# Sequence changes in a nanobody designed against a Eubacteriales endosialidase

Endosialidase target sequence: MKLEKLISAAKGLLNFGDCESVEKQKQEGFELDGNIYNIKSHKEITRLEKNSYLLYESVPGTVVTDFCVGASEVTFTVNGVEPVQVTLGLEPDAEYRLLINSTQVGKVNANHSGKISFSLSFDAGAQKIKMEKK

Starting nanobody, numbered sequentially along its chain: EVQLVESGGGLVQPGGSLRLSCAASGFTSPLLFAAWFRQAPGKEREFVAESIWRSDTDYGASVVGRFTMSRDDSKNTVYLQMNSLRAEDTAVYYCAATKMTTITGTYNYWGQGTLVTVSS

Predicted complex (target, then binder):
Amino acid sequence: MKLEKLISAAKGLLNFGDCESVEKQKQEGFELDGNIYNIKSHKEITRLEKNSYLLYESVPGTVVTDFCVGASEVTFTVNGVEPVQVTLGLEPDAEYRLLINSTQVGKVNANHSGKISFSLSFDAGAQKIKMEKK
Amino acid sequence: EVQLVESGGGLVQPGGSLRLSCAASGFTSPLLFAAWFRQAPGKEREFVAESIWRSDTDYGASVVGRFTMSRDDSKNTVYLQMNSLRAEDTAVYYCAATKMTTITGTYNYWGQGTLVTVSS
Repeated sequence: MKLEKLISAAKGLLNFGDCESVEKQKQEGFELDGNIYNIKSHKEITRLEKNSYLLYESVPGTVVTDFCVGASEVTFTVNGVEPVQVTLGLEPDAEYRLLINSTQVGKVNANHSGKISFSLSFDAGAQKIKMEKK
Repeated sequence: EVQLVESGGGLVQPGGSLRLSCAASGFTSPLLFAAWFRQAPGKEREFVAESIWRSDTDYGASVVGRFTMSRDDSKNTVYLQMNSLRAEDTAVYYCAATKMTTITGTYNYWGQGTLVTVSS
């Protein structure tokens, strides 16, 4: 699966990814609300950077829609083929609550580099994610 | 039993290079996060580098451009190539790791460290 554009914005929300291409698809310098985004995506990885910092990554690749970074939460819809490990770039050492399809699945502190990682499968289709700062 | 064992530390002159290794044993899957930290006497532990499985490496500001981290997932081993070493790089270097799991952010495993001394 892949989006018509590798990265786009609608109503201030980001949409990105191509998890079917064998060759890496890249786009740099995508601007939204004063921030610069770089994306690389294909069957093996989807990685979005905001201002040169990791914001979203999945291994293997995914397609992400309605990606929103709010003041205290990150929300998005993600779909893919294989089970994936998702890593988010968040606030270092801060505590977060992960919800998958509105169900709380755990609390965890971001590590010293600001990362939290979690696994997903797509047996039930696209997954809705909320990562809330506590 | 799960273990991380660092090696490769030693005495080196300023401007020199060393390569550290961290061998991970007892894991049934590749490491999700693998990281290097260091602690100099009397100082707080400092982040050096972190590698995410099948992804890029992040570096601490004090070492970017001089240190390169790499992984060999087939051997569950991570490396830290340290170039252009300075006296301020003198520290005990620790390997840390997170195994593949449902949700995580913290390092579950730490090695005992390997000493690097940079002096003229």

All structures and outcomes below reflect computed predictions of the interface, not laboratory measurements.

## S55→Y

With S55→Y in CDR2, the binder was predicted to hold the target more loosely than the starting design did. Neither could be placed reliably on the target, so contacts offered no explanation.

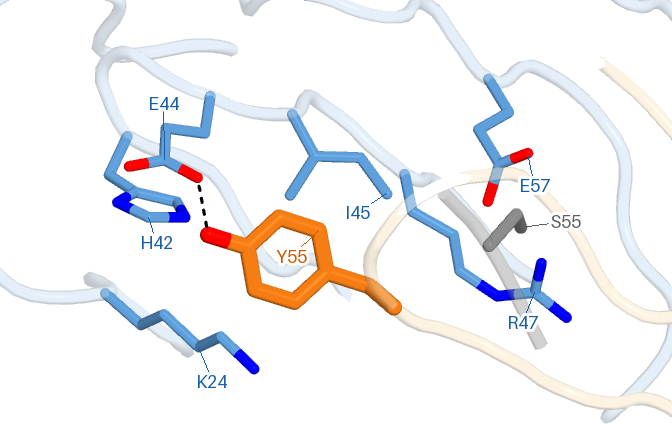
S55→Y near target K24, H42, E44, I45, R47 and E57, with the old side chain gray, the new one orange and target residues blue. Throughout, dashed lines are the polar contacts of just the one model drawn; the text follows the consensus of the predictions, so the two can differ.

## D58→N

Against the target, the CDR2 mutant D58→N was predicted to perform worse than the current lead, still the starting design. The change removed a negative charge while preserving size, and the binding position remained uncertain.

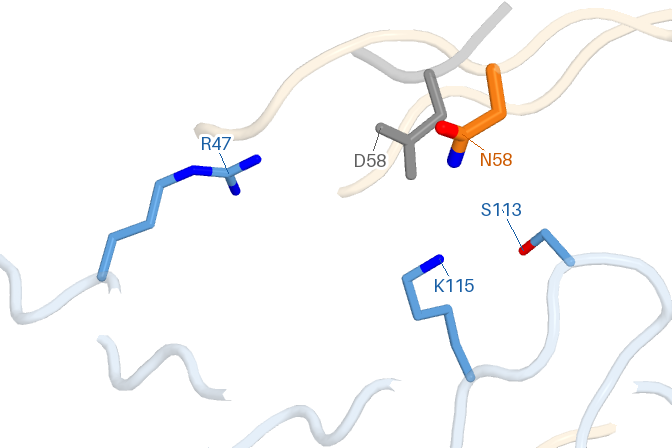
D58→N with target R47, S113 and K115.

## T102→I

Versus the current lead, the CDR3 mutant T102→I was expected to be about as good a binder. Trading a hydroxyl for more hydrocarbon did not settle the binding position, and the change was not kept.

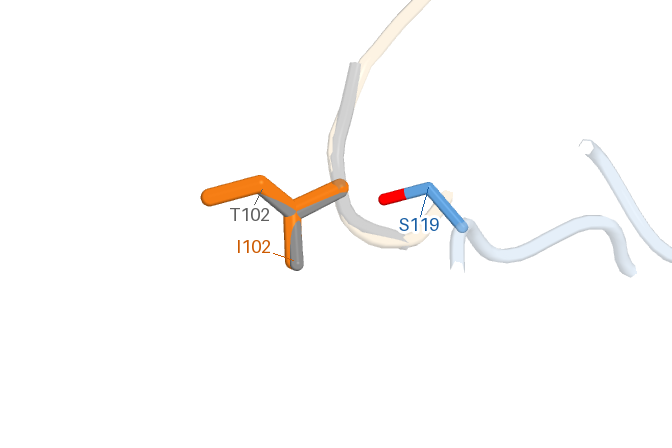
T102→I beside target S119.

## G105→P

For the CDR3 mutant G105→P, the modelled interface bound worse than the current lead's. Proline restricts the backbone and lacks an amide hydrogen, but without a dependable complex neither property could be identified as the cause.

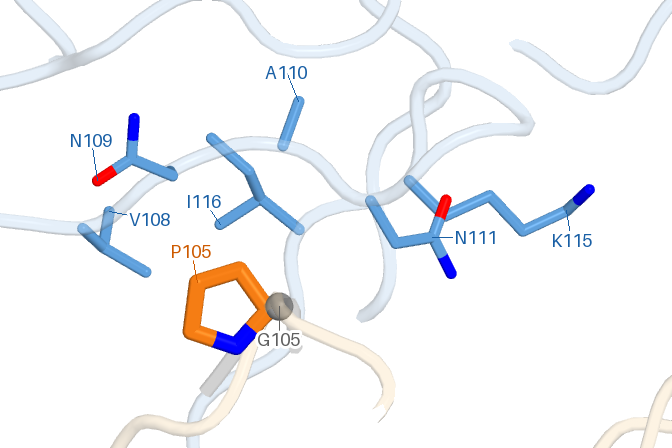
G105→P with target V108, N109, A110, N111, K115 and I116.

## T101→I

The binder bearing T101→I in CDR3 was predicted to stick to the target less well than the current lead. A small polar side chain became larger and hydrophobic, but its contacts were undefined in both designs.

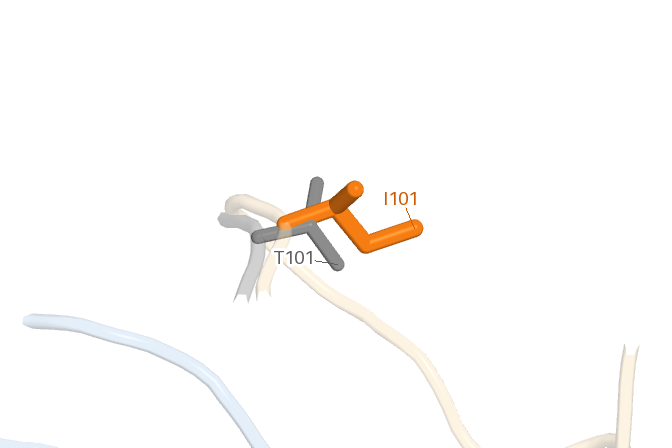
T101→I, with no target residue close enough to draw.

## S55→G

Once S55→G was introduced in CDR2, the binder was predicted to bind more tightly, and it became the current lead. A defined binding position emerged, in which G55 only grazed target I45, E57 and V59. Removing the side chain may have relieved crowding or allowed a backbone turn that seated the loop.

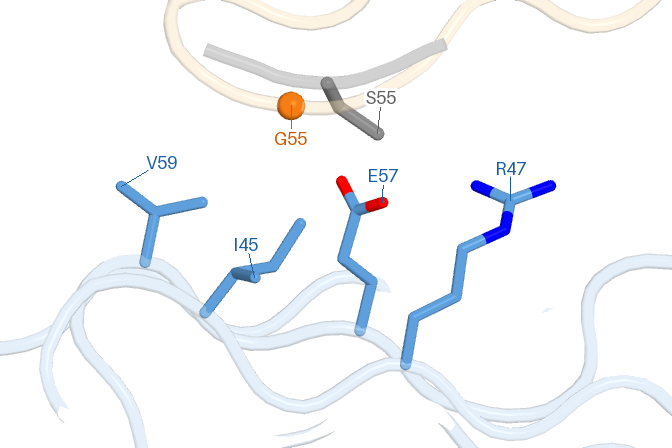
S55→G with target I45, R47, E57 and V59.

## G55→Q and D58→Q

The CDR2 double mutant G55→Q and D58→Q was predicted to perform worse than the current lead, and its placement became uncertain. Binder D58 had formed salt bridges with target R47 and K115, despite lying near the like-charged target E49. Losing that charge or crowding position 55 could each have been responsible.

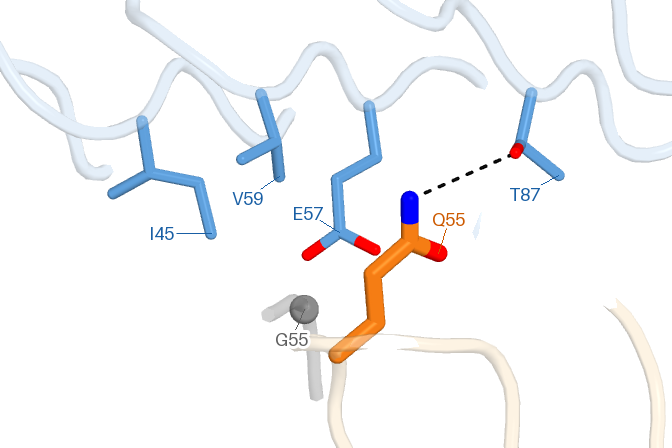
G55→Q with target I45, E57, V59 and T87.

## L32→F

Versus the current lead, the CDR1 mutant L32→F was modelled as a comparable binder. Leucine had rested against target Q85. Phenylalanine also reached target S117, but a backbone hydrogen bond between binder G105 and target N111 disappeared. These effects may have cancelled, and leucine was retained.

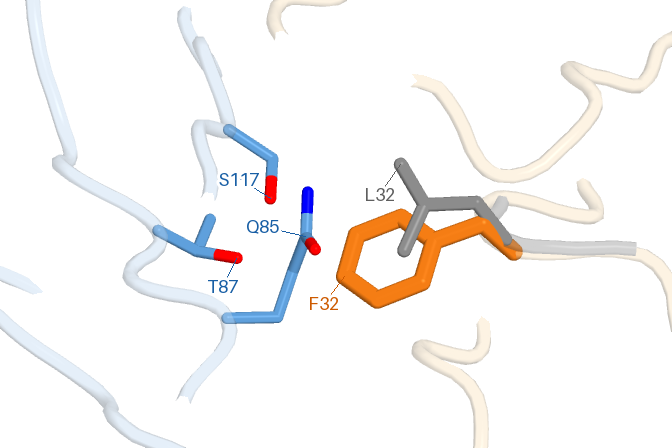
L32→F with target Q85, T87 and S117.

## I103→L

For the CDR3 mutant I103→L, the interface was predicted to bind better, making it the current lead. Isoleucine had contacted target L98, V108 and F118, whereas leucine lay against target G106 and V108. Its different branching may have suited this hydrophobic patch. An unfavorable approach between binder D56 and target E57 also disappeared.

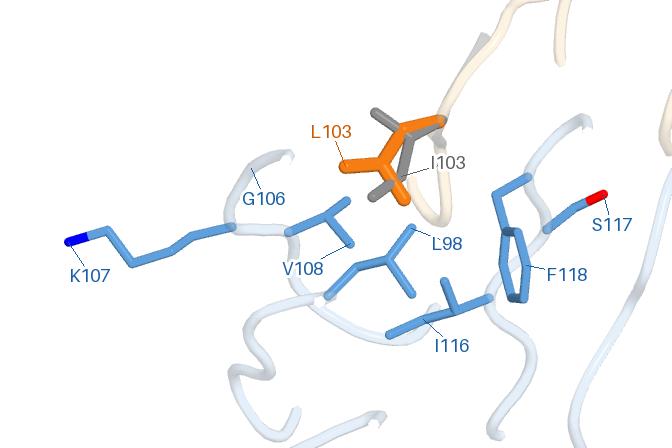
I103→L with target L98, G106, V108, F118 and their neighbors.

## T102→Y

The binder bearing T102→Y in CDR3 was predicted to stick better than the current lead and replaced it. The backbone hydrogen bond to target S119 persisted, while the ring added a contact with target V105 and binder L32 met target S117. This packing may have outweighed the loss of binder G105's backbone bond to target N111 and the return of binder D56 toward target E57.

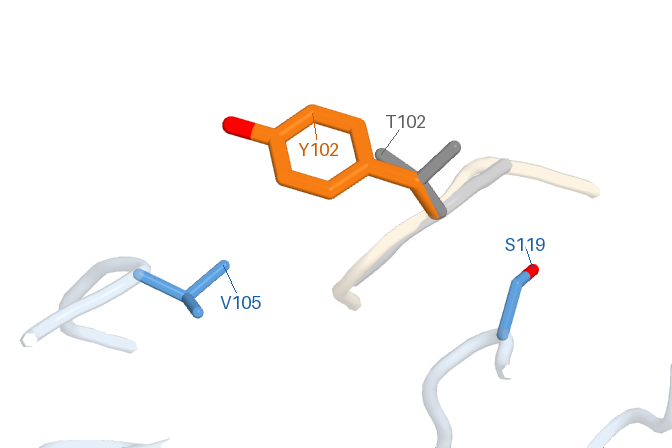
T102→Y with target V105 and S119.

## D56→K

With D56→K in CDR2, the binder was predicted to bind far more loosely than the current lead. Aspartate had formed a salt bridge with target K40, leaned against target R47 and made a backbone-mediated hydrogen bond with target E57. With lysine, no reliable complex remained, probably because a positive charge now faced two basic residues.

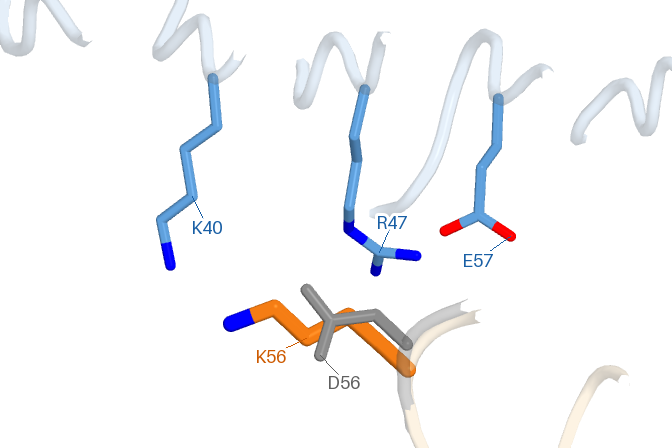
D56→K with target K40, R47 and E57.

## K99→R and M100→L

Against the target, the CDR3 double mutant K99→R and M100→L was predicted to outperform the current lead, and both changes were carried forward. Neither basic residue at position 99 touched the target consistently, while leucine, like methionine, lay against target Q85. The contacts neither explained the gain nor assigned it to one change.

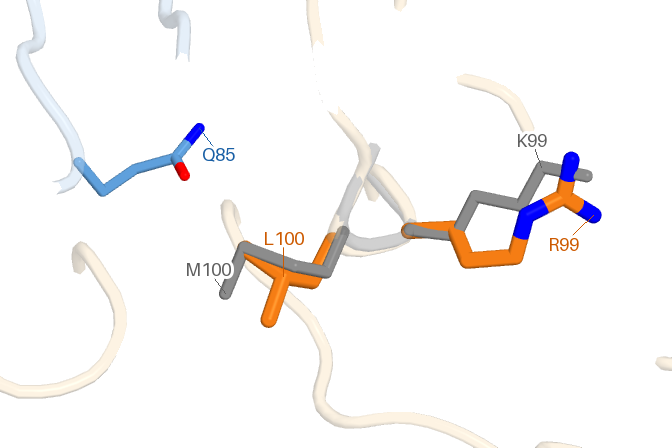
K99→R and M100→L with target Q85.

## G55→S

Versus the current lead, the CDR2 reversion G55→S was expected to be a much weaker binder. Where glycine had only brushed the surface, serine hydrogen-bonded to target E57. However, binder F33, I52 and D56 lost their packing against target S117, T87 and R47, respectively. Even a small side chain apparently displaced its surroundings, costing more than the new bond returned.

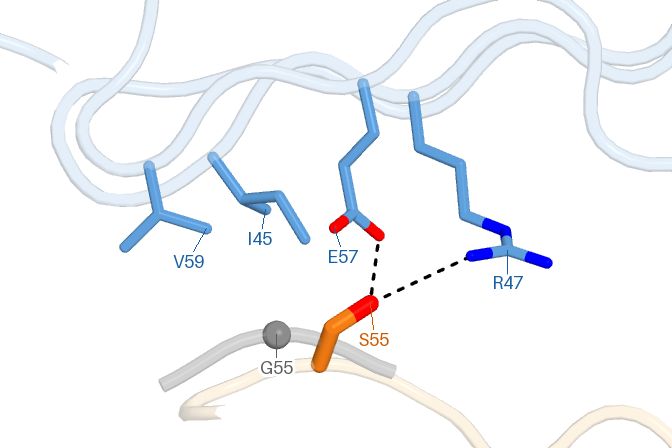
G55→S with target I45, R47, E57 and V59.

## N108→D

For the CDR3 mutant N108→D, the computed interface bound better, and this became the current lead. Neither residue made a lasting target contact, leaving the gain unexplained. An indirect effect of the negative charge on loop shape or electrostatics was possible.

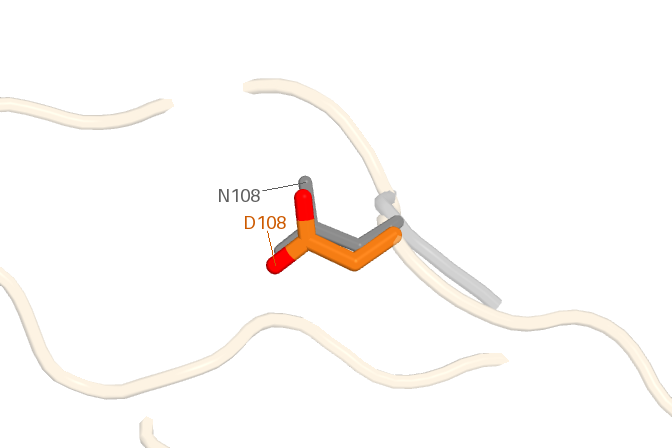
N108→D, with no target residue near enough to show.

## T101→S

The binder bearing T101→S in CDR3 was predicted to stick about as well as the current lead. Both residues made a backbone-mediated hydrogen bond with target Q85, suggesting that threonine's extra methyl group mattered little. Threonine was retained.

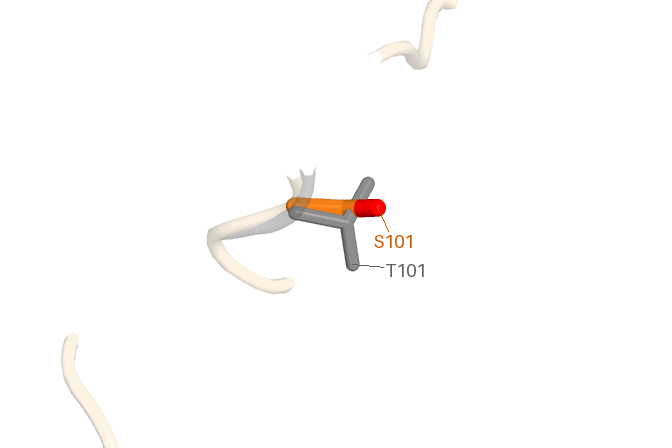
T101→S, with no target residue within drawing distance.

## L32→P

Once L32→P was introduced in CDR1, the binder was predicted to bind far more loosely than the current lead. Leucine had rested on target S117, whereas the mutant could not be positioned reliably. Because phenylalanine had been tolerated, proline probably distorted the loop or supplied too little packing surface.

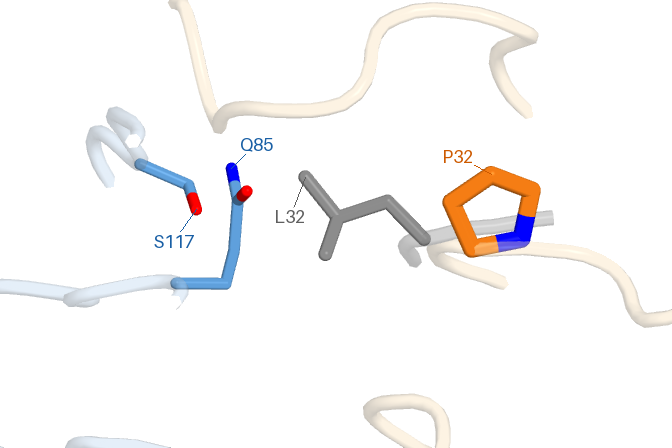
L32→P laid onto the earlier design's pose, with target Q85 and S117.

## Y102→I

Against the target, the CDR3 mutant Y102→I was predicted to perform worse than the current lead. Both residues paired with target S119 through the backbone, and tyrosine's earlier contact with target V105 was no longer evident in the lead. The contacts therefore did not explain tyrosine's advantage.

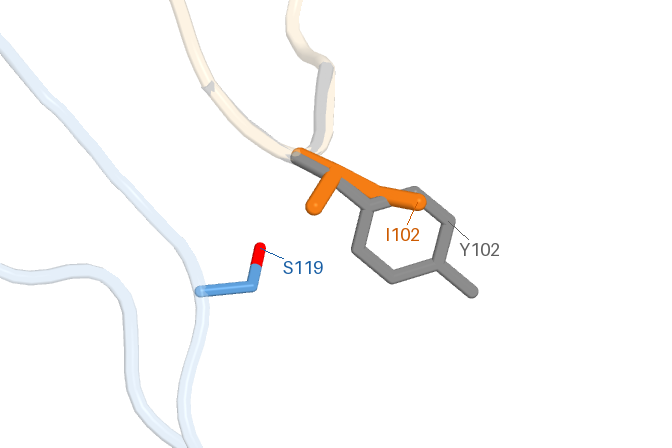
Y102→I beside target S119.

## L100→M

Versus the current lead, the CDR3 reversion L100→M was modelled as the weaker binder. Because binder R99 stayed in place, this isolated a benefit from leucine. Both side chains touched target Q85, so contacts did not distinguish them, although the less flexible leucine may have been easier to hold in position.

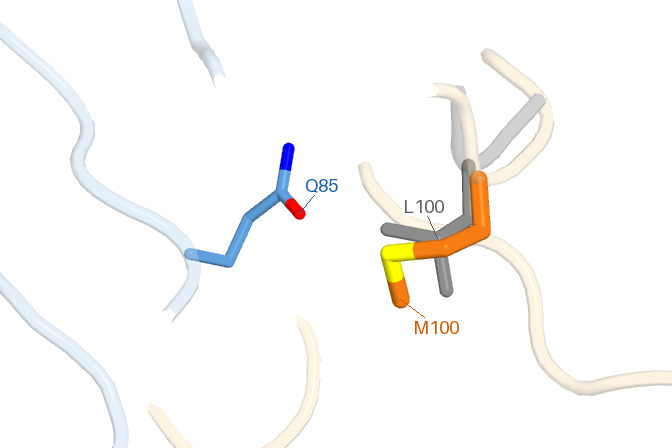
L100→M beside target Q85.

## Final design and target preferences

The best design carried S55→G, K99→R, M100→L, T102→Y, I103→L and N108→D. It was predicted to bind far better than the starting nanobody, with a confidently modelled interface.

Final sequence: EVQLVESGGGLVQPGGSLRLSCAASGFTSPLLFAAWFRQAPGKEREFVAESIWRGDTDYGASVVGRFTMSRDDSKNTVYLQMNSLRAEDTAVYYCAATRLTYLTGTYDYWGQGTLVTVSS

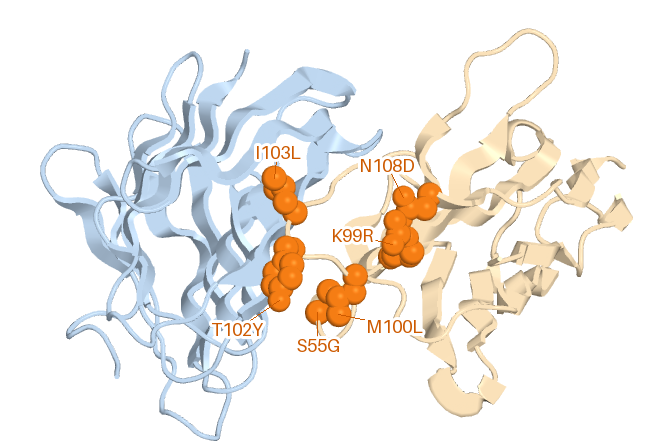
The final complex, with the target pale blue, the binder pale orange and side chains differing from the start as orange spheres.

The predictions favored a CDR3 that paired with a target strand, binder Y102 and T104 making backbone hydrogen bonds to target S119 and S117. Tyrosine was preferred at 102, leucine at 100 against target Q85, and leucine at 103 against target L98, G106 and V108. Binder G105 and Y107 hydrogen-bonded to target N111.

In CDR2, they favored acidic side chains facing basic ones. Binder D56 bridged to target K40 and R47, binder D58 to target R47 and K115, and binder E50 to target K115. Bulky side chains supplied further packing: binder L32 on target S117, binder F33 and I52 on target T87 and K115, and framework F37, F47 and W110 around target H112 and S113. Of these packing residues, only L32 was varied.

The predictions argued against a side chain at binder position 55, a positive charge at 56, loss of the acid at 58, isoleucine at 101, and proline at 32 or 105.